Mutating a nanobody against a PucR family regulator

The surface this nanobody covers is a mostly helical patch on a PucR family transcriptional regulator from Mycobacteriales, of which the sequence here may be a single domain. The patch mixes charged and hydrophobic side chains. Everything below, structures and outcomes alike, is predicted on a computer, and none of it is measured.

Target: MPLVLVHAPDAARGLAEAVLGPVLELPGEDRDTLLETLDQWFDCGGSNTEVAQRLNYHRNTIHQRLRRIETLTGRRCADPKSAAELYIALRAIRLDS

Starting nanobody: DVQLQASGGGSVQAGGSLRLSCVASQNIDRFYVLGWYRQVPGSQRERVALIFLRSPEYAGSVEGRFTISRDNAKNSIYLQMNNLKPEDSAVYYCRADSFRGYWGQGTQVTVSS

A model of the two together, with the target as the first chain:
Amino acid sequence: MPLVLVHAPDAARGLAEAVLGPVLELPGEDRDTLLETLDQWFDCGGSNTEVAQRLNYHRNTIHQRLRRIETLTGRRCADPKSAAELYIALRAIRLDS
Amino acid sequence: DVQLQASGGGSVQAGGSLRLSCVASQNIDRFYVLGWYRQVPGSQRERVALIFLRSPEYAGSVEGRFTISRDNAKNSIYLQMNNLKPEDSAVYYCRADSFRGYWGQGTQVTVSS
Repeated sequence: MPLVLVHAPDAARGLAEAVLGPVLELPGEDRDTLLETLDQWFDCGGSNTEVAQRLNYHRNTIHQRLRRIETLTGRRCADPKSAAELYIALRAIRLDS
Repeated sequence: DVQLQASGGGSVQAGGSLRLSCVASQNIDRFYVLGWYRQVPGSQRERVALIFLRSPEYAGSVEGRFTISRDNAKNSIYLQMNNLKPEDSAVYYCRADSFRGYWGQGTQVTVSS
């Protein structure tokens, strides 16, 4: 899948837009804060406590940011299928044509 | 539409330094990836440096020698290139990504031995 995204940049952009579009359209500081939170959430294996420690925020703040991503995207982090879509879209944002 | 104007290229001897600039026609806060790429004739364009979510990343061949930065007040992205080598000679392009990717015009960097 990562190899497919490297070789199909228009598809990668389409995926990112379809899944993360509402987040990507936010003002830059808001957008980057939510994307950073989501990126760290995956790196921390889904542990809000660990994300809070790494980013130096209260756990409730991390919870609220993740809930906001879920509301904006219609995808729940606790649902493995939805989480996979969020992860792939997040990785697709970095890909370049 | 977004326009990117790259500048700062030129000729320099090996070991020298250059600073590339790229000015955007819009507020660069809207972009989630900002970067510099380079291309020599007959080769594919290669990534040199980018900023993703506040974090800079570098190609291995330039790490420790090049520094990417941004200045939101000037809508500008920079590439400080130190300890230049002949293999760094290329046309350098800036790029900014949102839902669309935008490229600057190239600026030529030539490093003579």

Numbering runs sequentially along each chain, with no antibody scheme applied. Each step mutates the parent, meaning the best design so far, and is compared with it. Mutations always belong to the nanobody. The starting design has no reliably placed binding mode, so there are no initial contacts to build on.

Step 1 combines D29G in CDR1 with R95Y in CDR3, and computed binding goes down. An acid gives way to a flexible glycine and a positive charge to an aromatic ring. Neither parent nor variant docks convincingly, so contacts cannot explain the drop.

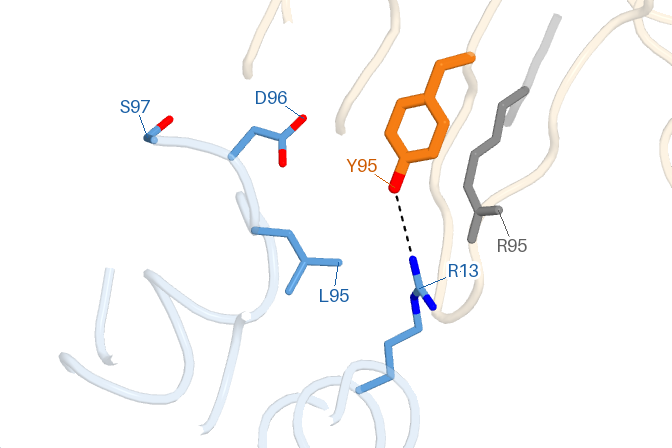
R95Y near target R13, L95, D96 and S97, with the old side chain in gray, the new one in orange and target residues in blue. The close-ups each come from a single predicted structure, whose polar contacts are dashed; the text goes by what most predictions agree on, which may be fewer bonds.

Step 2, F31W in CDR1 with L53Y in CDR2, is predicted to be harmful. Both put a larger aromatic group in place of a hydrophobic one. Such rings can bury more surface, but the nanobody still finds no definite site.

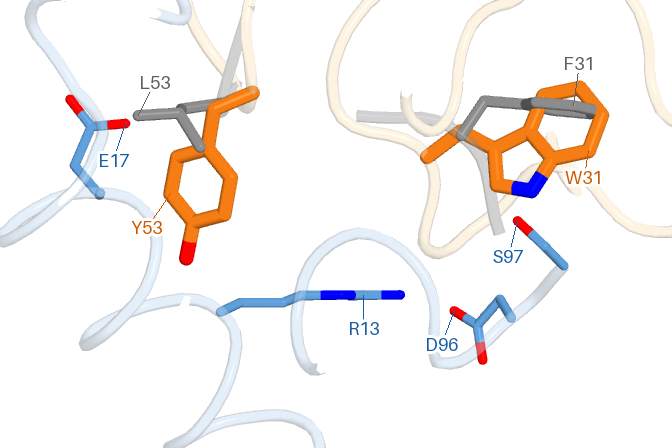
L53Y and F31W with target R13, E17, D96 and S97, the old binder laid onto the new pose.

Step 3 makes R30S in CDR1 and F99P and G101D in CDR3, which lowers computed binding. The net charge becomes more negative, and proline restricts the CDR3 backbone. With the placement still uncertain, none of the three can be singled out.

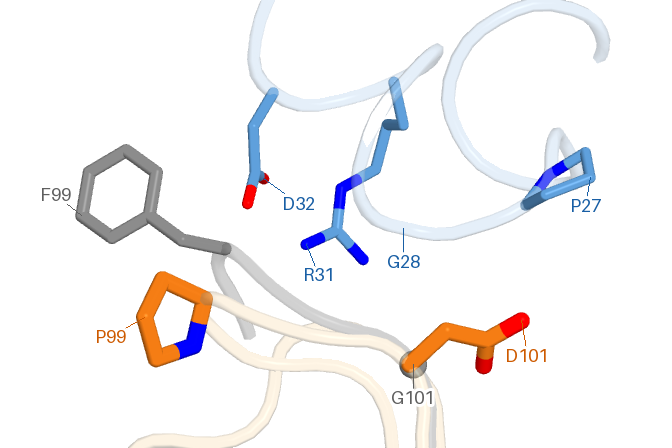
F99P and G101D with target P27, G28, R31 and D32, the old binder laid onto the new pose.

In step 4, D29N and F31I are together predicted to be harmful. These CDR1 mutations neutralize an acid and exchange a ring for a branched aliphatic group, and no dependable interface appears.

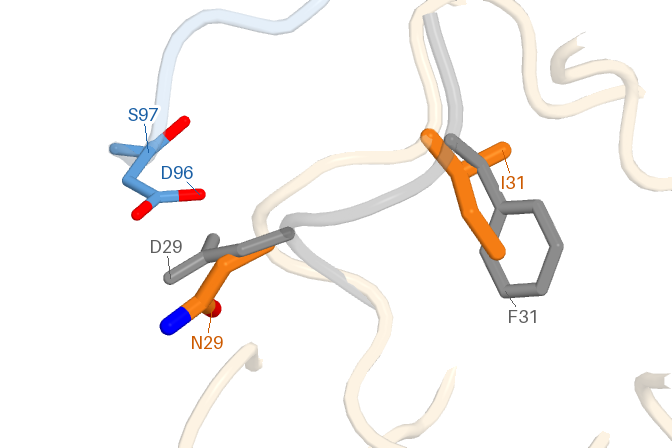
D29N and F31I with target D96 and S97, the old binder laid onto the new pose.

With F52R in CDR2 and R95W in CDR3, step 5 sends computed binding down. One loop trades an aromatic for an arginine and the other does the reverse. The docking is again too doubtful to supply a reason.

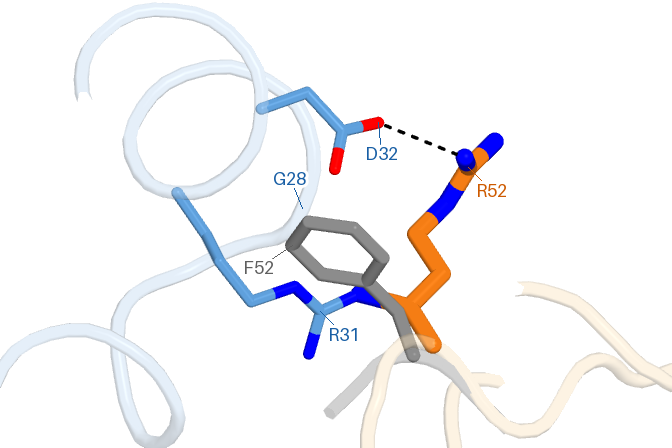
F52R with target G28, R31 and D32, the old binder laid onto the new pose.

Step 6 pairs D29W with R95Y and is predicted to be harmful, with no settled pose. Substituting R95 has now accompanied a decline in steps 1, 5 and 6. That may mean the arginine is useful, though it never changes alone.

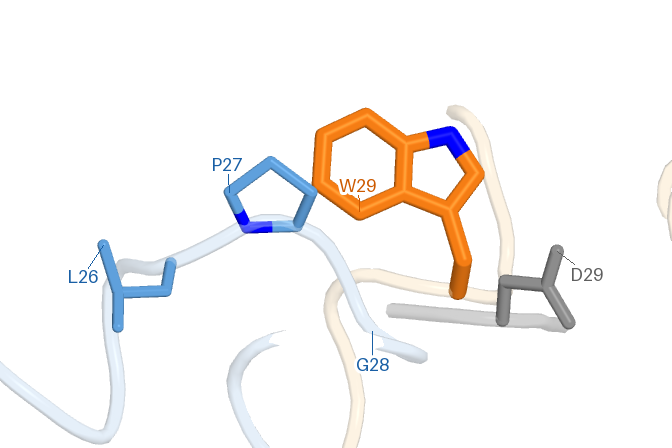
D29W with target L26, P27 and G28.

Step 7 brings L53F and R54Y into CDR2, and computed binding falls. Adjacent aromatics make the loop bulkier and remove a positive charge, without anchoring it anywhere.

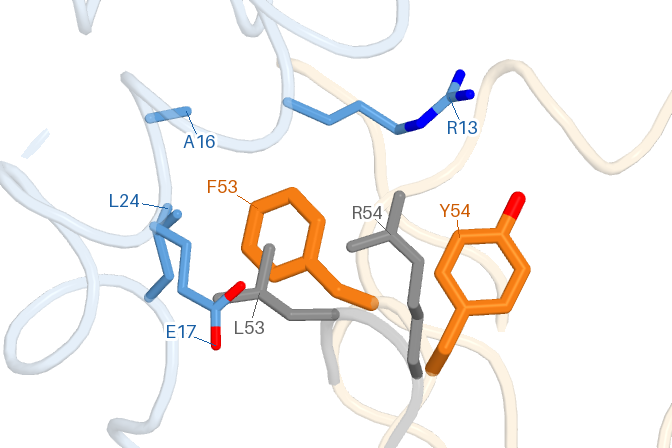
L53F and R54Y with target R13, A16, E17 and L24, the old binder laid onto the new pose.

For step 8, R30S with F99E, the prediction is a harmful effect. As in step 3, CDR1 loses an arginine while CDR3 loses a ring and gains an acid, and the binding mode stays unresolved. None of the mutations so far is kept.

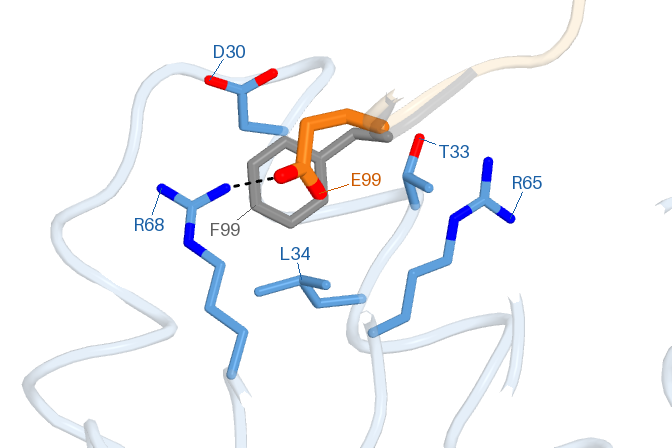
F99E with target D30, T33, L34, R65 and R68, the old binder laid onto the new pose.

Step 9 makes D97T and G101S in CDR3, and computed binding goes up. The model now places the nanobody with confidence, yet the new residues do little directly: T97 has no consistent partner, and S101 only grazes the target's terminal S97. Removing an acid may ease the approach to an acidic surface, or replacing glycine may steady the loop, but the two are not tested apart.

The contacts come mainly from unchanged residues. In CDR2, the nanobody's R54 forms salt bridges with target E29 and E36, its E57 pairs with target R94, and its F52 rests against target I93 and R94. In CDR3, F99 lies along target E17, G21, L24 and E25. This design becomes the parent.

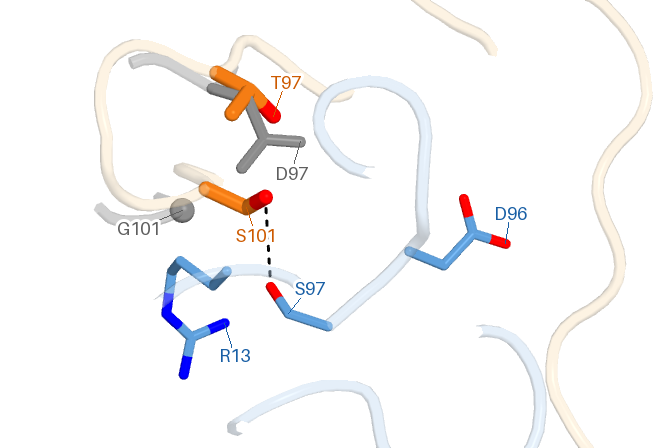
D97T and G101S with target R13, D96 and S97.

Step 10 applies L53M, R54T and S101Q, and computed binding drops sharply. In the parent, L53 leans on target L35 and D39, while R54 supplements its salt bridges with a hydrogen bond to target T33 and contact with D32. The variant no longer docks reliably. Threonine is short and neutral, so lost charge pairing is a plausible cause, although the longer side chains at 53 and 101 could contribute. The parent stays.

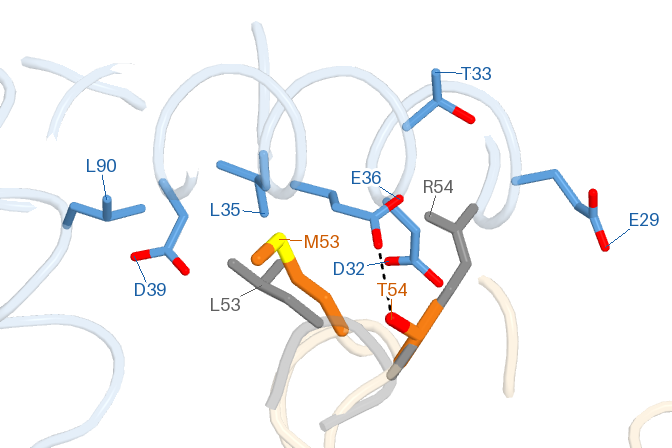
L53M and R54T with target E29, D32, T33, L35, E36, D39 and L90.

Step 11, F52V with R54F, is predicted to be very harmful. Valine offers less surface than the ring that met target I93 and R94, and phenylalanine cannot form salt bridges with target E29 and E36. The defined pose disappears, perhaps because two CDR2 anchors are disturbed at once, and both mutations are discarded.

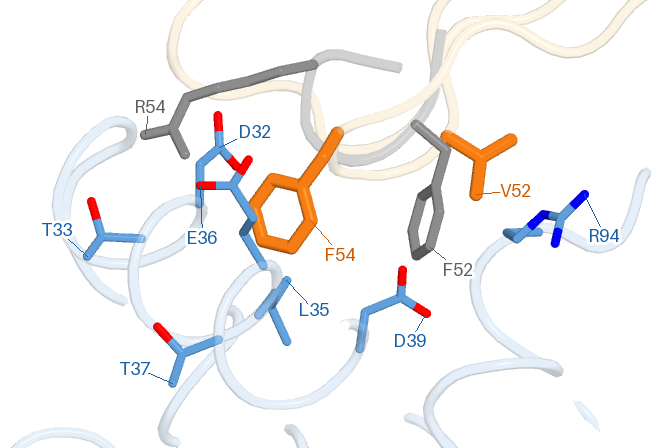
R54F and F52V with target D32, T33, L35, E36, T37, D39 and R94, the variant laid onto the earlier design's pose.

In step 12, E57T and F99Y take computed binding down. Threonine lacks the charge that paired E57 with target R94, and tyrosine adds a hydroxyl to the ring lying by target G21 and L24. Either could explain why the placement becomes uncertain again. Neither is retained.

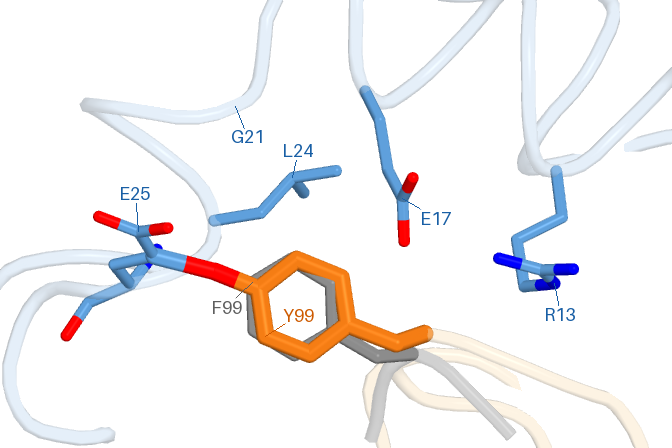
F99Y with target R13, E17, G21, L24 and E25.

Step 13 combines R30Y, L53A and S98R, one in each CDR, and computed binding rises sharply. Y30 keeps the backbone hydrogen bond that R30 made to target R31, but no longer brings a positive charge to that arginine's neighborhood. A53 still meets target L35, with E36 replacing D39 as its other partner. Where S98 had no lasting contact, R98 hydrogen bonds to the backbone of target L24, despite sitting near the like charge of target R31.

Elsewhere, the nanobody's F52 gains contact with target L35 and L90, and its R95 bonds to the backbone of target R94, while framework Y37 loses a hydrogen bond to target D96. The smaller residue at 53 may let CDR2 settle closer, but the credit belongs to the set. All three are carried forward.

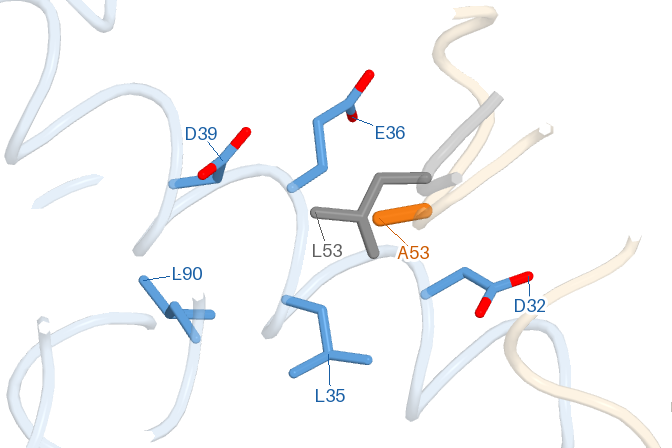
L53A with target D32, L35, E36, D39 and L90.

Step 14, V33G in CDR1 with P56L in CDR2, is predicted to be helpful. V33 sat against target I93, whereas G33 only brushes target S97. Position 56 has no regular partner before or after, so the gain seems indirect.

Less bulk at 33 or a freer backbone at 56 may let the target's C-terminal end fit differently. Framework Y37 and R47 now hydrogen bond to the backbone of target S97 and R94, respectively, and the nanobody's L50 contacts target S97. In exchange, A53 leaves target E36, and R54 and R95 lose their bonds to the backbone of target E29 and R94. This is the new parent.

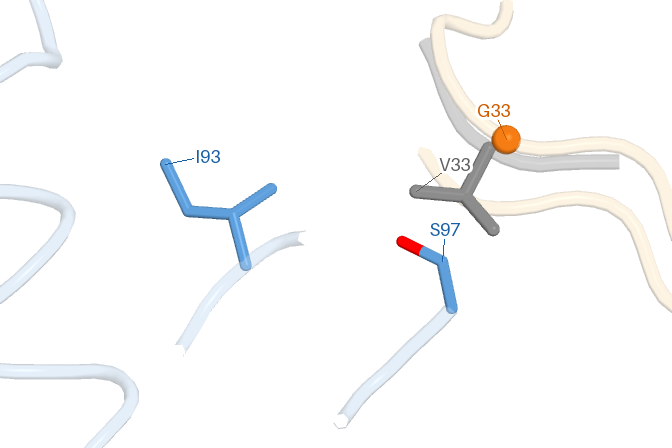
V33G with target I93 and S97.

Step 15 makes Y32Q in CDR1 and F99W in CDR3, and computed binding declines. Y32 lay against target L24, R31 and I93. Q32 trades L24 for L35 and adds a hydrogen bond to the I93 backbone. The larger W99 reaches target R13, A16 and I93 but gives up E25.

The contacts that Y37, R47 and L50 gained in step 14 all vanish. Like charges also draw together, nanobody D29 with target D32 and nanobody R47 with target R94. The interface appears to shift at a cost that the new contacts do not repay, so the parent is kept.

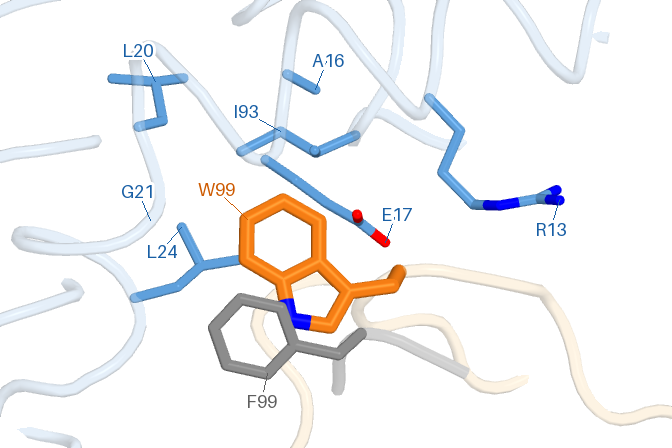
F99W with target R13, A16, E17, L20, G21, L24 and I93.

Step 16, R54I with F99D, is predicted to be harmful. I54 still touches target D32 and E36, but the salt bridges and the hydrogen bond to T33 are gone. D99 makes only glancing contact with target R13 and E17, where phenylalanine covered a stretch of helix, and the nanobody's S55 loses its hydrogen bond to target R94. A hydrophobe among acids and an acid beside glutamates both look poorly matched, though their effects cannot be separated. Neither is kept.

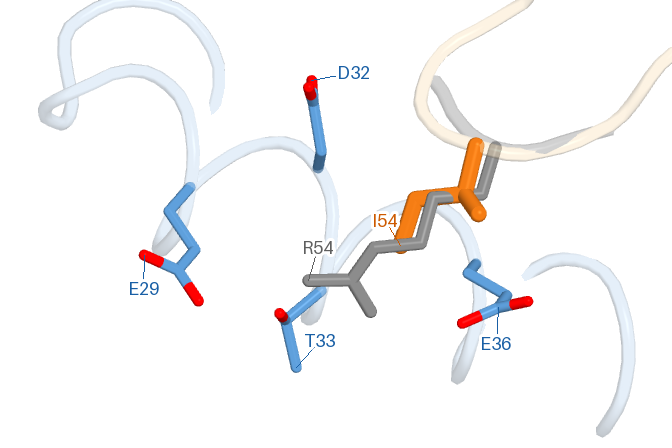
R54I with target E29, D32, T33 and E36.

The best design overall comes from step 14 and carries R30Y, V33G, L53A, P56L, D97T, S98R and G101S. Its computed binding is far above that of the start, and its interface is confidently modelled.

Final nanobody: DVQLQASGGGSVQAGGSLRLSCVASQNIDYFYGLGWYRQVPGSQRERVALIFARSLEYAGSVEGRFTISRDNAKNSIYLQMNNLKPEDSAVYYCRATRFRSYWGQGTQVTVSS

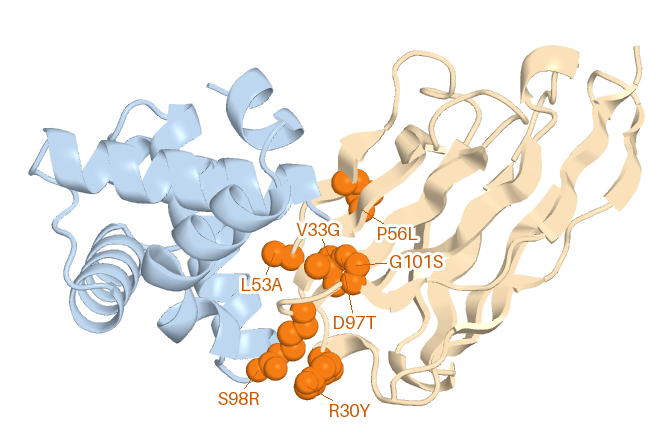
The final complex, with the target in pale blue, the binder in pale orange and side chains that differ from the start as orange spheres.

The predictions favor a binder that answers this target's charges. That means arginine at 54 for target E29, T33 and E36, glutamate at 57 for target R94, and arginine at 95, which in the final model forms a salt bridge with target D96. They also favor aromatics on the nonpolar patches: F52 against target L90 and I93, Y32 against target L24 and I93, and F99 over target G21 and L24, where glycine leaves room for a flat ring.

The backbone of nanobody residues 29 to 31 holds target R31, while Y37, R47 and L50 meet the target's C-terminal end. Small residues at 33 and 53 and a neutral one at 97 accompany the predicted gains. The things to avoid are removing the charge at 54, 57 or 95, shrinking F52, and replacing Y32 or F99, even with a larger ring. Since every step changes several residues together, these are preferences inferred from combinations.